Q: The target is the SB domain of human Tumor susceptibility gene 101 protein: APLYKQILNLYAEENAIEDTIFYLGEALRRGVIDLDVFLKHVRLLSRKQFQLRALMQKARKTAGLSDLY

The starting minibinder is: NDDDDDDEDEELLEIFYRRQALQLIMILETIIEATADSDSDDDKELNRQATSIYNKVQRYLDEGGDASVVIEARDELLSIIDRRQ

A model of the two together, with the target as the first chain:
Amino acid sequence: APLYKQILNLYAEENAIEDTIFYLGEALRRGVIDLDVFLKHVRLLSRKQFQLRALMQKARKTAGLSDLY
Amino acid sequence: NDDDDDDEDEELLEIFYRRQALQLIMILETIIEATADSDSDDDKELNRQATSIYNKVQRYLDEGGDASVVIEARDELLSIIDRRQ
């Protein structure tokens, strides 16, 4: 079951990043962070999403799960 | 069975790219709003560039198109952010 747990964790991580980007936008609108801080975090989180997608593809291939992507 | 599987995979891939496009729209709208009234030349340039990308992604969402539009828009946005000091 480690591969199924890994796949679920990767999916949860990608969803958490989407939520974090939304929250960063709200923080910018409220003035809690400035634009350059917002852009810096968006850049870092977007690069992590790319890495998570690559890891998801590997995990699914290893588990024999190739239909959903 | 192969033809049916291919059609479902294509629909799932389209949904996947549409979800990415929606996230790009949210980010771009946030940037455009944040730079709308700024006197900064860097902010004005970012506003213009973000608006250009926004229009391309919005057109993809409205009319469909090749998924490359979404991929290129994401790469362009990240490039713009990297060039900003």
């Amino acid at each position: 079951a480690p591969l199924y747990k890994q796949i679920l964790n990767l999916y949860a991580e990608e969803n958490a990043i989407e939520d974090t980007i939304f929250y960063l936008g709200e923080a910018l609108r409220r003035g809690v962070i400035d634009l350059d801080v917002f852009l810096k975090h968006v850049r870092l989180l977007s690069r992590k999403q790319f890495q998570l997608r690559a890891l998801m593809q590997k995990a699914r291939k290893t588990a024999g799960l190739s239909d959903l992507y | 069975n192969d033809d049916d599987d291919d059609d479902e995979d294509e629909e799932l891939l389209e949904i996947f790219y549409r979800r990415q496009a929606l996230q790009l729209i949210m980010i771009l709208e946030t940037i455009i709003e944040a730079t709308a009234d700024s006197d900064s030349d860097d902010d004005k340039e970012l506003n213009r560039q973000a608006t250009s990308i926004y229009n391309k992604v919005q057109r993809y969402l409205d009319e469909g198109g090749d998924a490359s539009v979404v991929i290129e828009a994401r790469d362009e946005l990240l490039s713009i952010i990297d060039r900003r000091q």

A: All structures and binding outcomes here are computer predictions, not measurements.

Q: What happens with F to Y at position 16 and T to V at position 30, in the binder's first helix?

A: The modelled interface improves slightly, and this variant becomes the template. Binder Y16 rests against target R53, as F16 does. V30 keeps threonine's contact with target F38 and adds G25 and L28. Replacing a hydroxyl with a methyl plausibly suits this nonpolar patch, though neither change is tested alone.

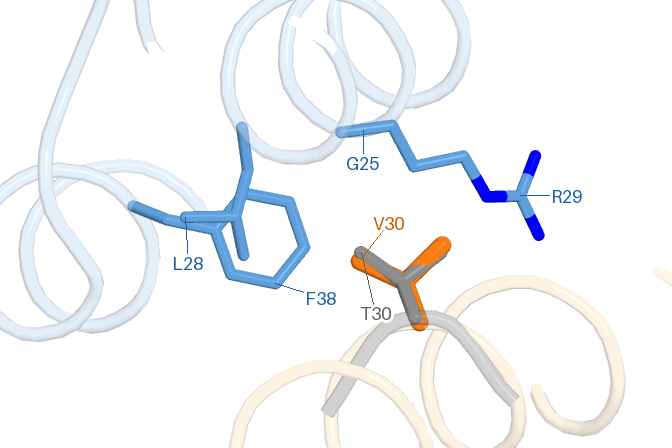
T to V at position 30, with the old side chain gray, the new one orange, and target G25, L28, R29 and F38 blue. In every panel, a dashed line is a polar contact in that particular model; the discussion ignores those that don't recur across predictions.

Q: And R to Y at position 19, with D to E at position 82 in the third helix?

A: This variant comes out far behind in the prediction. Binder R19 hydrogen-bonds to target N15 and forms a salt bridge with E18, whereas tyrosine lies against target Y11. Binder E82 retains the bridges to target R43 and R47, so position 19 seems the likelier cause.

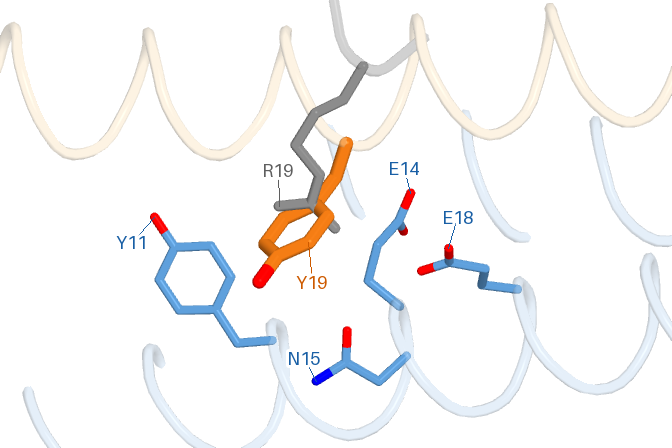
R to Y at position 19, beside target Y11, E14, N15 and E18.

Q: What if R to Y at position 19 accompanies V to W at position 30?

A: The pair is predicted to impair binding. Binder Y19 hydrogen-bonds to target E18 but cannot form a salt bridge. W30 leaves target L28 and reaches I21 and F22, both of which binder M26 loses, suggesting that the large ring crowds its neighbor.

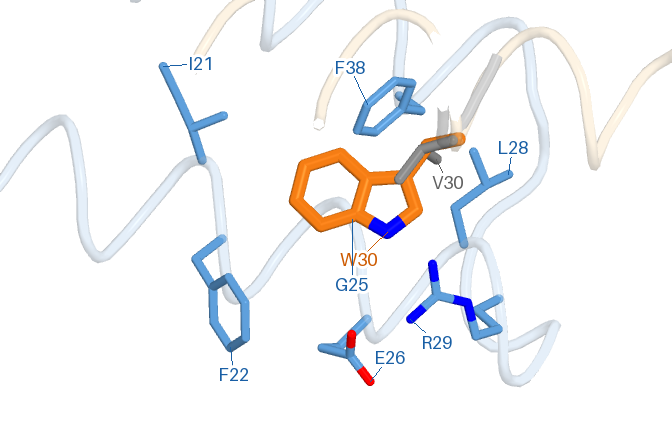
V to W at position 30, with target I21, F22, G25, L28 and F38.

Q: How about R to K at position 19 and M to F at position 26?

A: The prediction is about level, so the template stays. Lysine gives up arginine's bonds to target N15 and E18 and only grazes Y69. Binder F26 covers target I21 and F22, as methionine does. A loss and a gain may cancel, or both changes may matter little.

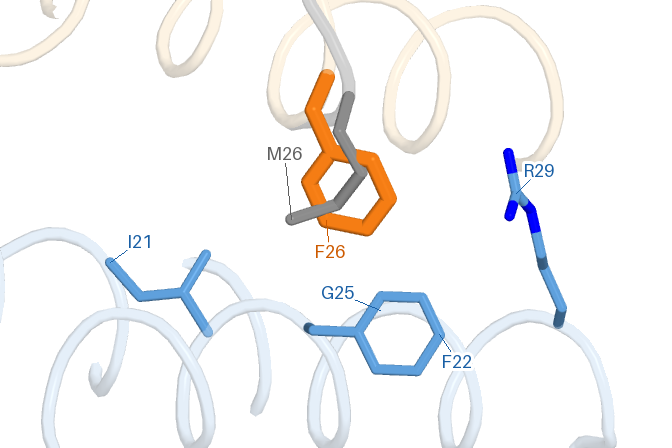
M to F at position 26, near target I21, F22, G25 and R29.

Q: What about Y to F at position 16, R to Y at position 19, Q to K at position 23 and D to E at position 82?

A: The modelled interface deteriorates sharply. The changes touch several polar contacts in the template, including binder Q23's hydrogen bond to target Q49. The variant cannot be placed reliably, however, so its contacts explain nothing.

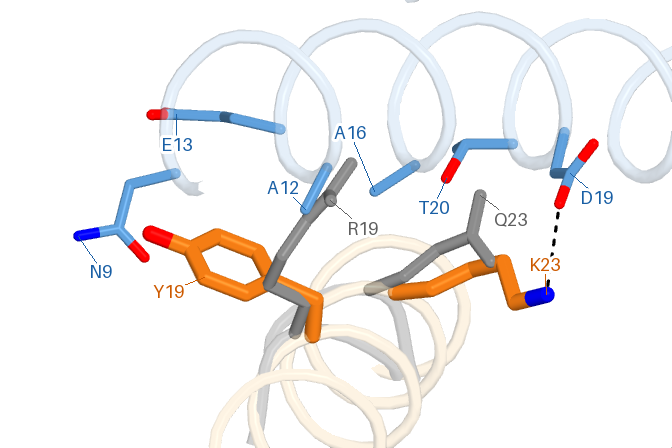
R to Y at position 19 and Q to K at position 23, with the old binder overlaid on the new pose near target N9, E13, A16 and D19.

Q: And L to I at position 13 with Q to L at position 23?

A: These are predicted to impair binding greatly. Binder position 13 hardly reaches the target with either residue. L23 touches target I21 and Q49 but cannot make glutamine's hydrogen bond to Q49, and binder R19 loses its bond to target N15. Those polar losses may contribute.

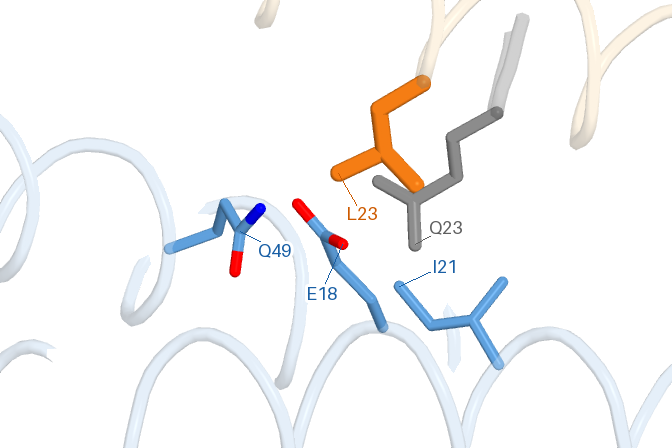
Q to L at position 23, among target E18, I21 and Q49.

Q: In the third helix, what do I to Y at position 81 and R to H at position 84 do?

A: They put the variant far behind in the prediction. In the template, I81 sits against target L39 and R43, while R84 pairs with target D36. A bulkier ring and a shorter, mostly neutral histidine might fit poorly, but the new pose is too uncertain to tell.

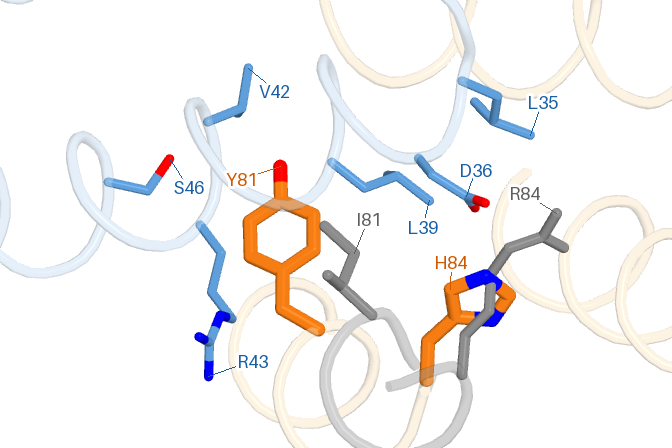
I to Y at position 81 and R to H at position 84, with target D36, L39, V42 and R43.

Q: What about Q to R at position 20 with M to F at position 26?

A: The modelled interface improves, and both changes enter the template. Binder Q20 only brushes the target, whereas arginine forms salt bridges with target E14 and E18 and contacts Q49. Binder F26 lies over target F22 and G25. Since F26 also appears in a level variant, charge pairing is an appealing explanation, though it is not isolated.

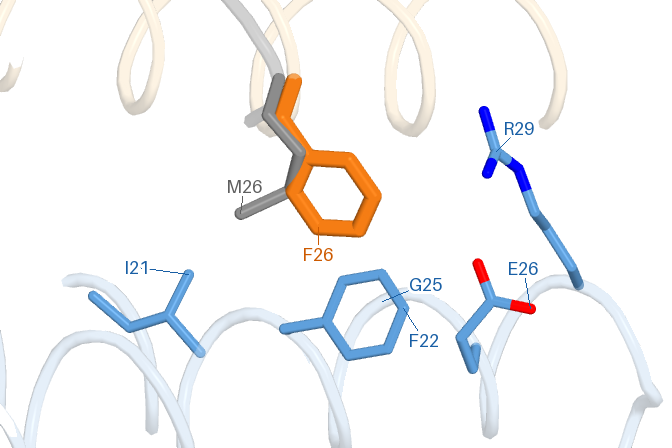
M to F at position 26, beside target I21, F22, G25, E26 and R29.

Q: And R to Q at position 20 with V to I at position 30?

A: This comes out behind the new template in the prediction. Glutamine loses the bridges to target E14 and E18 and finds no lasting partner. Binder I30 keeps valine's contacts and adds target R29, which points toward position 20, although the extra bulk could also cost something.

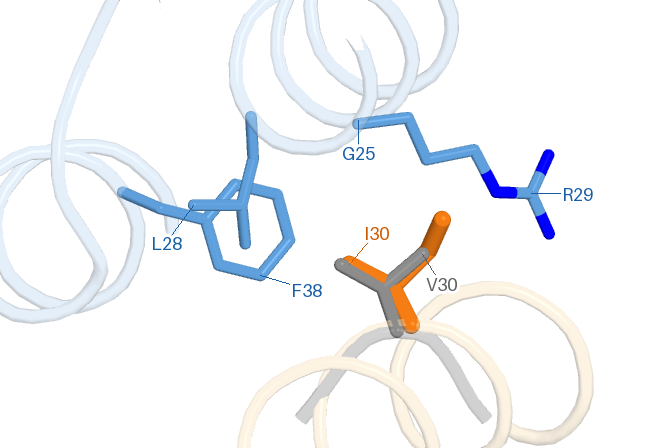
V to I at position 30, facing target G25, L28, R29 and F38.

Q: How do E to D at position 10 and L to D at position 78 fare?

A: Predicted binding is essentially unchanged, and neither is kept. Binder D10 just skims target L68. D78 preserves leucine's contact with target R43 and adds salt bridges to R43 and R47. The cost of drawing a charge out of water may offset those bridges.

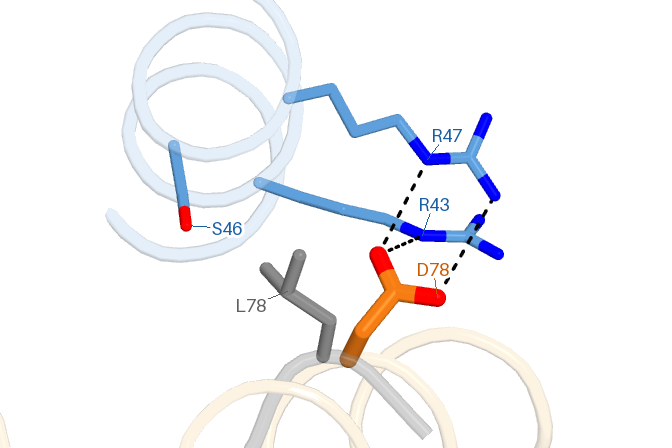
L to D at position 78, with target R43, S46 and R47.

Q: What about L to F at position 12 and Q to L at position 23?

A: The modelled interface deteriorates greatly. Binder F12 settles against target L68, which L12 only grazes. L23 keeps target I21 but puts a nonpolar group against charged E18, while binder Y16 loses contacts with target E14 and R53. Both variants with L23 fall far back, making it the stronger suspect.

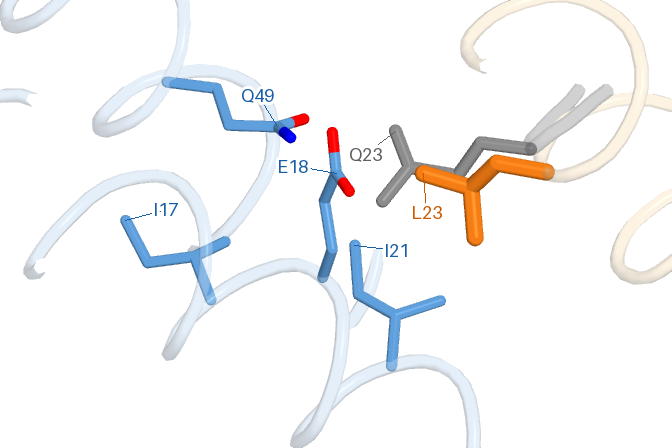
Q to L at position 23, near target I17, E18, I21 and Q49.

Q: And D to E at position 3 with L to D at position 78?

A: The prediction stays about even, leaving the template as it is. Binder position 3 has no stable contact either way. D78 again bridges to target R43 and R47, showing that additional salt bridges need not raise predicted affinity.

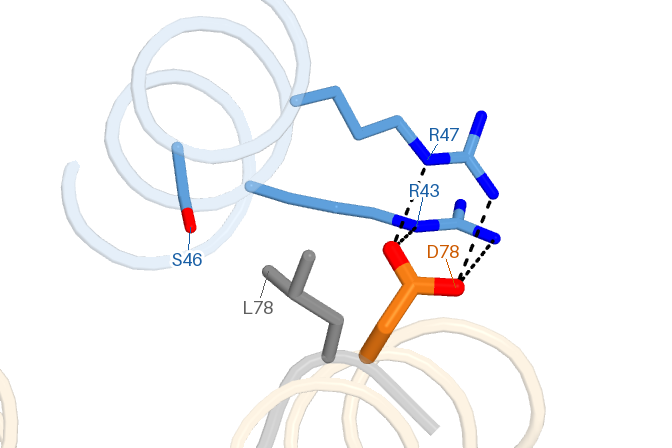
L to D at position 78, alongside target R43, S46 and R47.

Q: What follows from R to N at position 19 and R to V at position 20?

A: Together they are predicted to impair binding severely. Binder N19 has no steady partner, and V20 scarcely reaches target R53. The bridges to target E14 and E18 and the hydrogen bond to N15 disappear, probably because these short, neutral side chains lack both reach and charge.

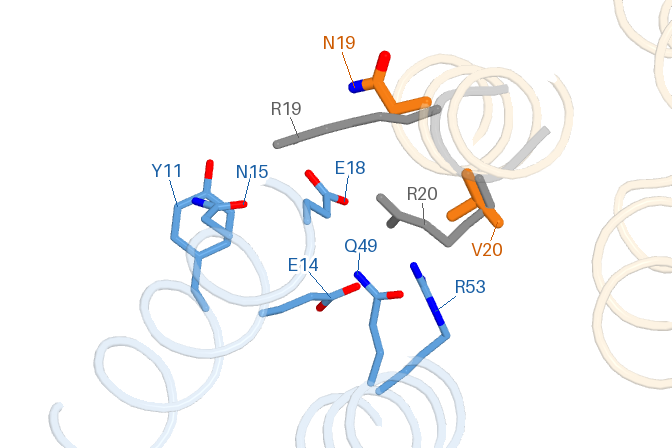
R to N at position 19 and R to V at position 20, with target E14, N15, E18, Q49 and R53.

Q: How about R to K at position 20 and R to F at position 74?

A: The variant roughly ties in the prediction and is not adopted. Lysine maintains the bridges to target E14 and E18, suggesting that either long, positive side chain serves. Binder F74 keeps arginine's contact with target F50 and adds S46, without a net gain.

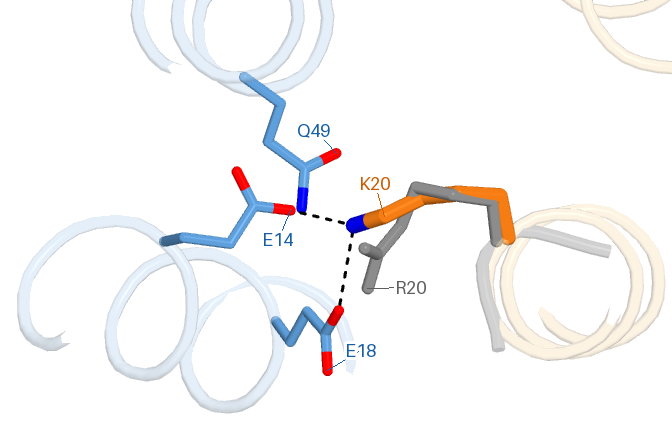
R to K at position 20, near target E14, E18 and Q49.

Q: What about E to Y at position 10, L to Y at position 12, R to V at position 19 and I to M at position 27?

A: This lands far behind in the prediction, with no dependable placement on the target. It replaces both binder R19, the partner of target N15 and E18, and binder I27, which nestles among target I21, F38 and V42. No single change can be blamed.

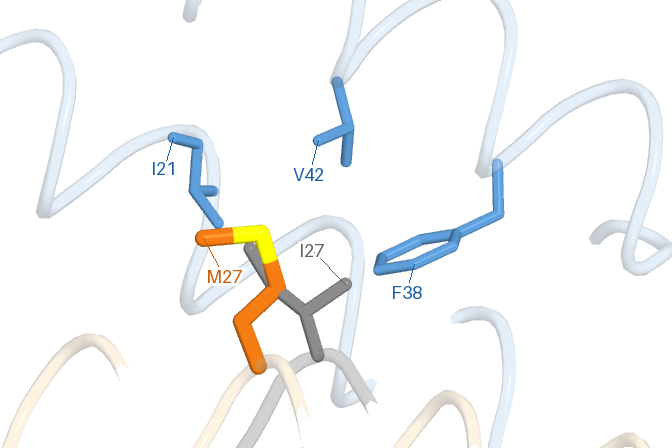
I to M at position 27, among target I21, F38 and V42.

Q: And Y to F at position 16 with R to Q at position 20?

A: The modelled interface deteriorates slightly. Binder F16 still touches target E14 and R53 but lacks the hydroxyl that bonds to E14, and binder Q20 forms no salt bridges. A new bridge from binder D6 to target K61 may soften the loss.

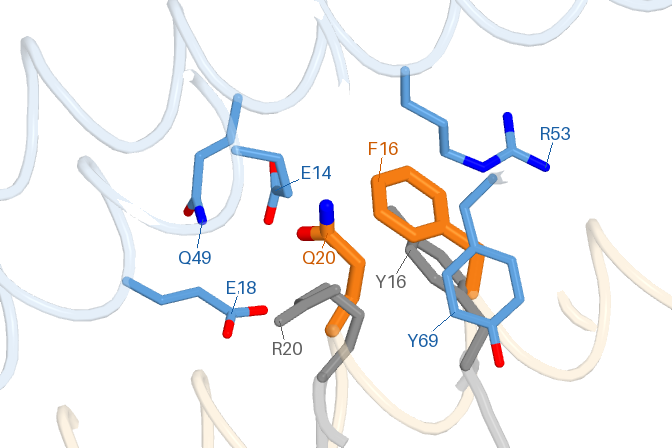
Y to F at position 16 and R to Q at position 20, with target E14, E18, Q49, R53 and Y69.

Q: What do F to E at position 26 and V to I at position 30 do?

A: They are predicted to impair binding. The binder's ring covers target F22 and G25, while glutamate makes only glancing contact with I21 and F22, a surface probably ill suited to a charge. Binder I30 also loses target L28, so either change may contribute.

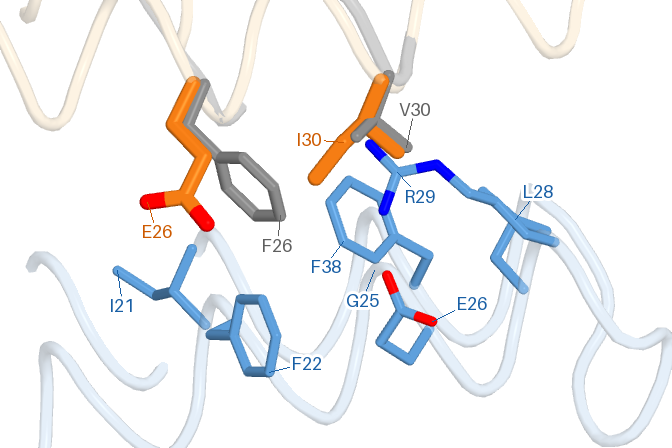
F to E at position 26 and V to I at position 30, with target I21, F22, G25, L28 and F38.

Q: What about E to D at position 10, L to F at position 12, R to Y at position 74 and L to D at position 78?

A: This variant comes out ahead in the prediction and becomes the template. Binder F12 lies against target M56, Q57 and R60, whereas leucine only skims L68 and Y69. Binder Y74 keeps target F50 and adds S46. Binder D78 bridges to target R43 and R47, while binder D10 has no steady partner.

The changes at positions 10 and 78 are about neutral as a pair, so the aromatic rings plausibly help, perhaps only in this combination. Neighbors shift too: binder R20 gives up its salt bridges and rests on target Q49 and F50.

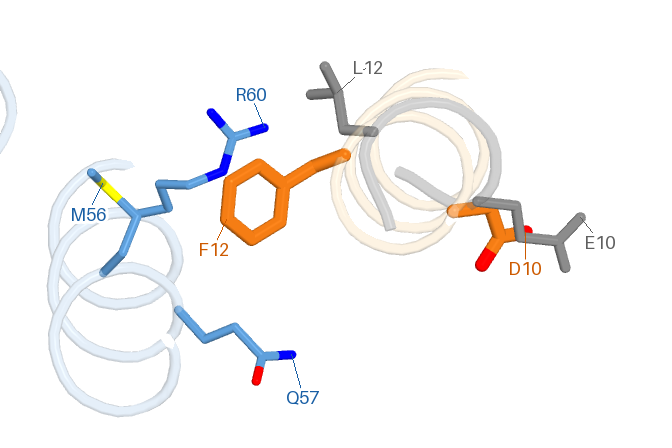
L to F at position 12 and E to D at position 10, with the old binder overlaid on the new pose near target M56, Q57 and R60.

Q: And R to K at position 20 with F to Y at position 26?

A: The modelled interface holds about steady, and the template stands. Lysine trades arginine's contacts with target Q49 and F50 for bridges to E14 and E18. Binder Y26 loses target I21 but hydrogen-bonds to E26 and the backbone of F22. These exchanges appear to balance.

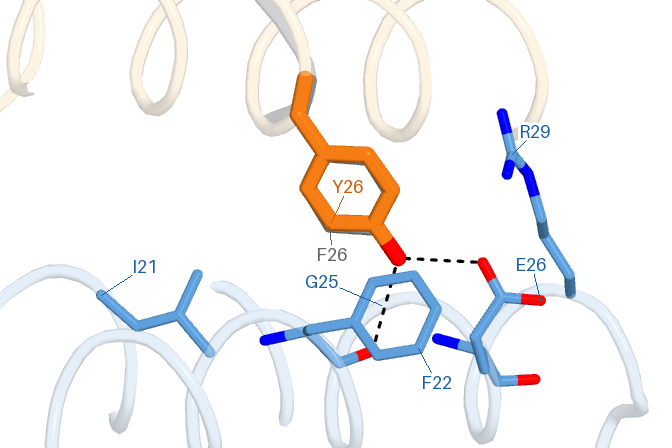
F to Y at position 26, beside target I21, F22, G25, E26 and R29.

Q: Which design is best overall?

A: The one that differs from the start by carrying D10, F12, Y16, R20, F26, V30, Y74 and D78. It comes out far ahead of the start in the prediction, with a confidently modelled interface. Its sequence is: NDDDDDDEDDEFLEIYYRRRALQLIFILEVIIEATADSDSDDDKELNRQATSIYNKVQRYLDEGGDASVVIEAYDELDSIIDRRQ

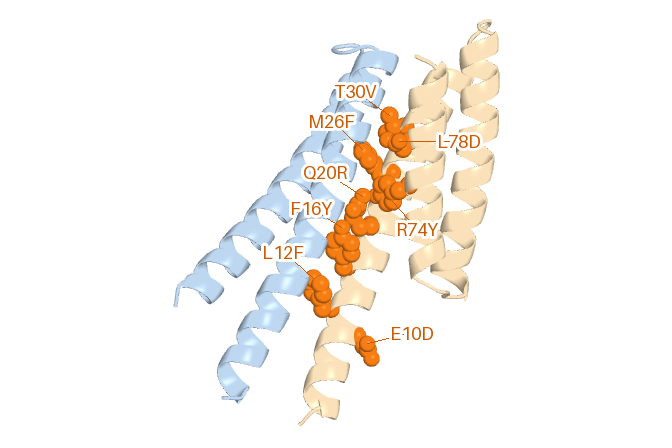
The whole final complex, with the target pale blue, the binder pale orange and side chains that differ from the start as orange spheres.

Q: What does this target want from a binder?

A: The predictions favor a nonpolar first-helix face, with binder F26, I27, V30 and I31 covering target I21, F22, G25, L28, F38, L39 and V42. An aromatic ring seems to suit position 26, and compact valine position 30. Nearby, they favor long polar side chains: binder R19 for target N15 and E18, arginine or lysine at position 20, and binder Q23 for target Q49.

Aromatics extend the favored interface, with binder F12 against target M56, Q57 and R60, binder Y16 against target R53, and binder Y74 against target F50. Binder I81 supplies nonpolar contact with target L39, while binder E33, D82 and R84 complement the charges of target R29, R43 and D36, respectively. Position 78 accepts leucine or aspartate.

Judging from changes made in combination, the predictions discourage neutral residues at binder positions 19 and 20, leucine at 23, glutamate at 26, anything larger than valine at 30, and tyrosine at 81 with histidine at 84.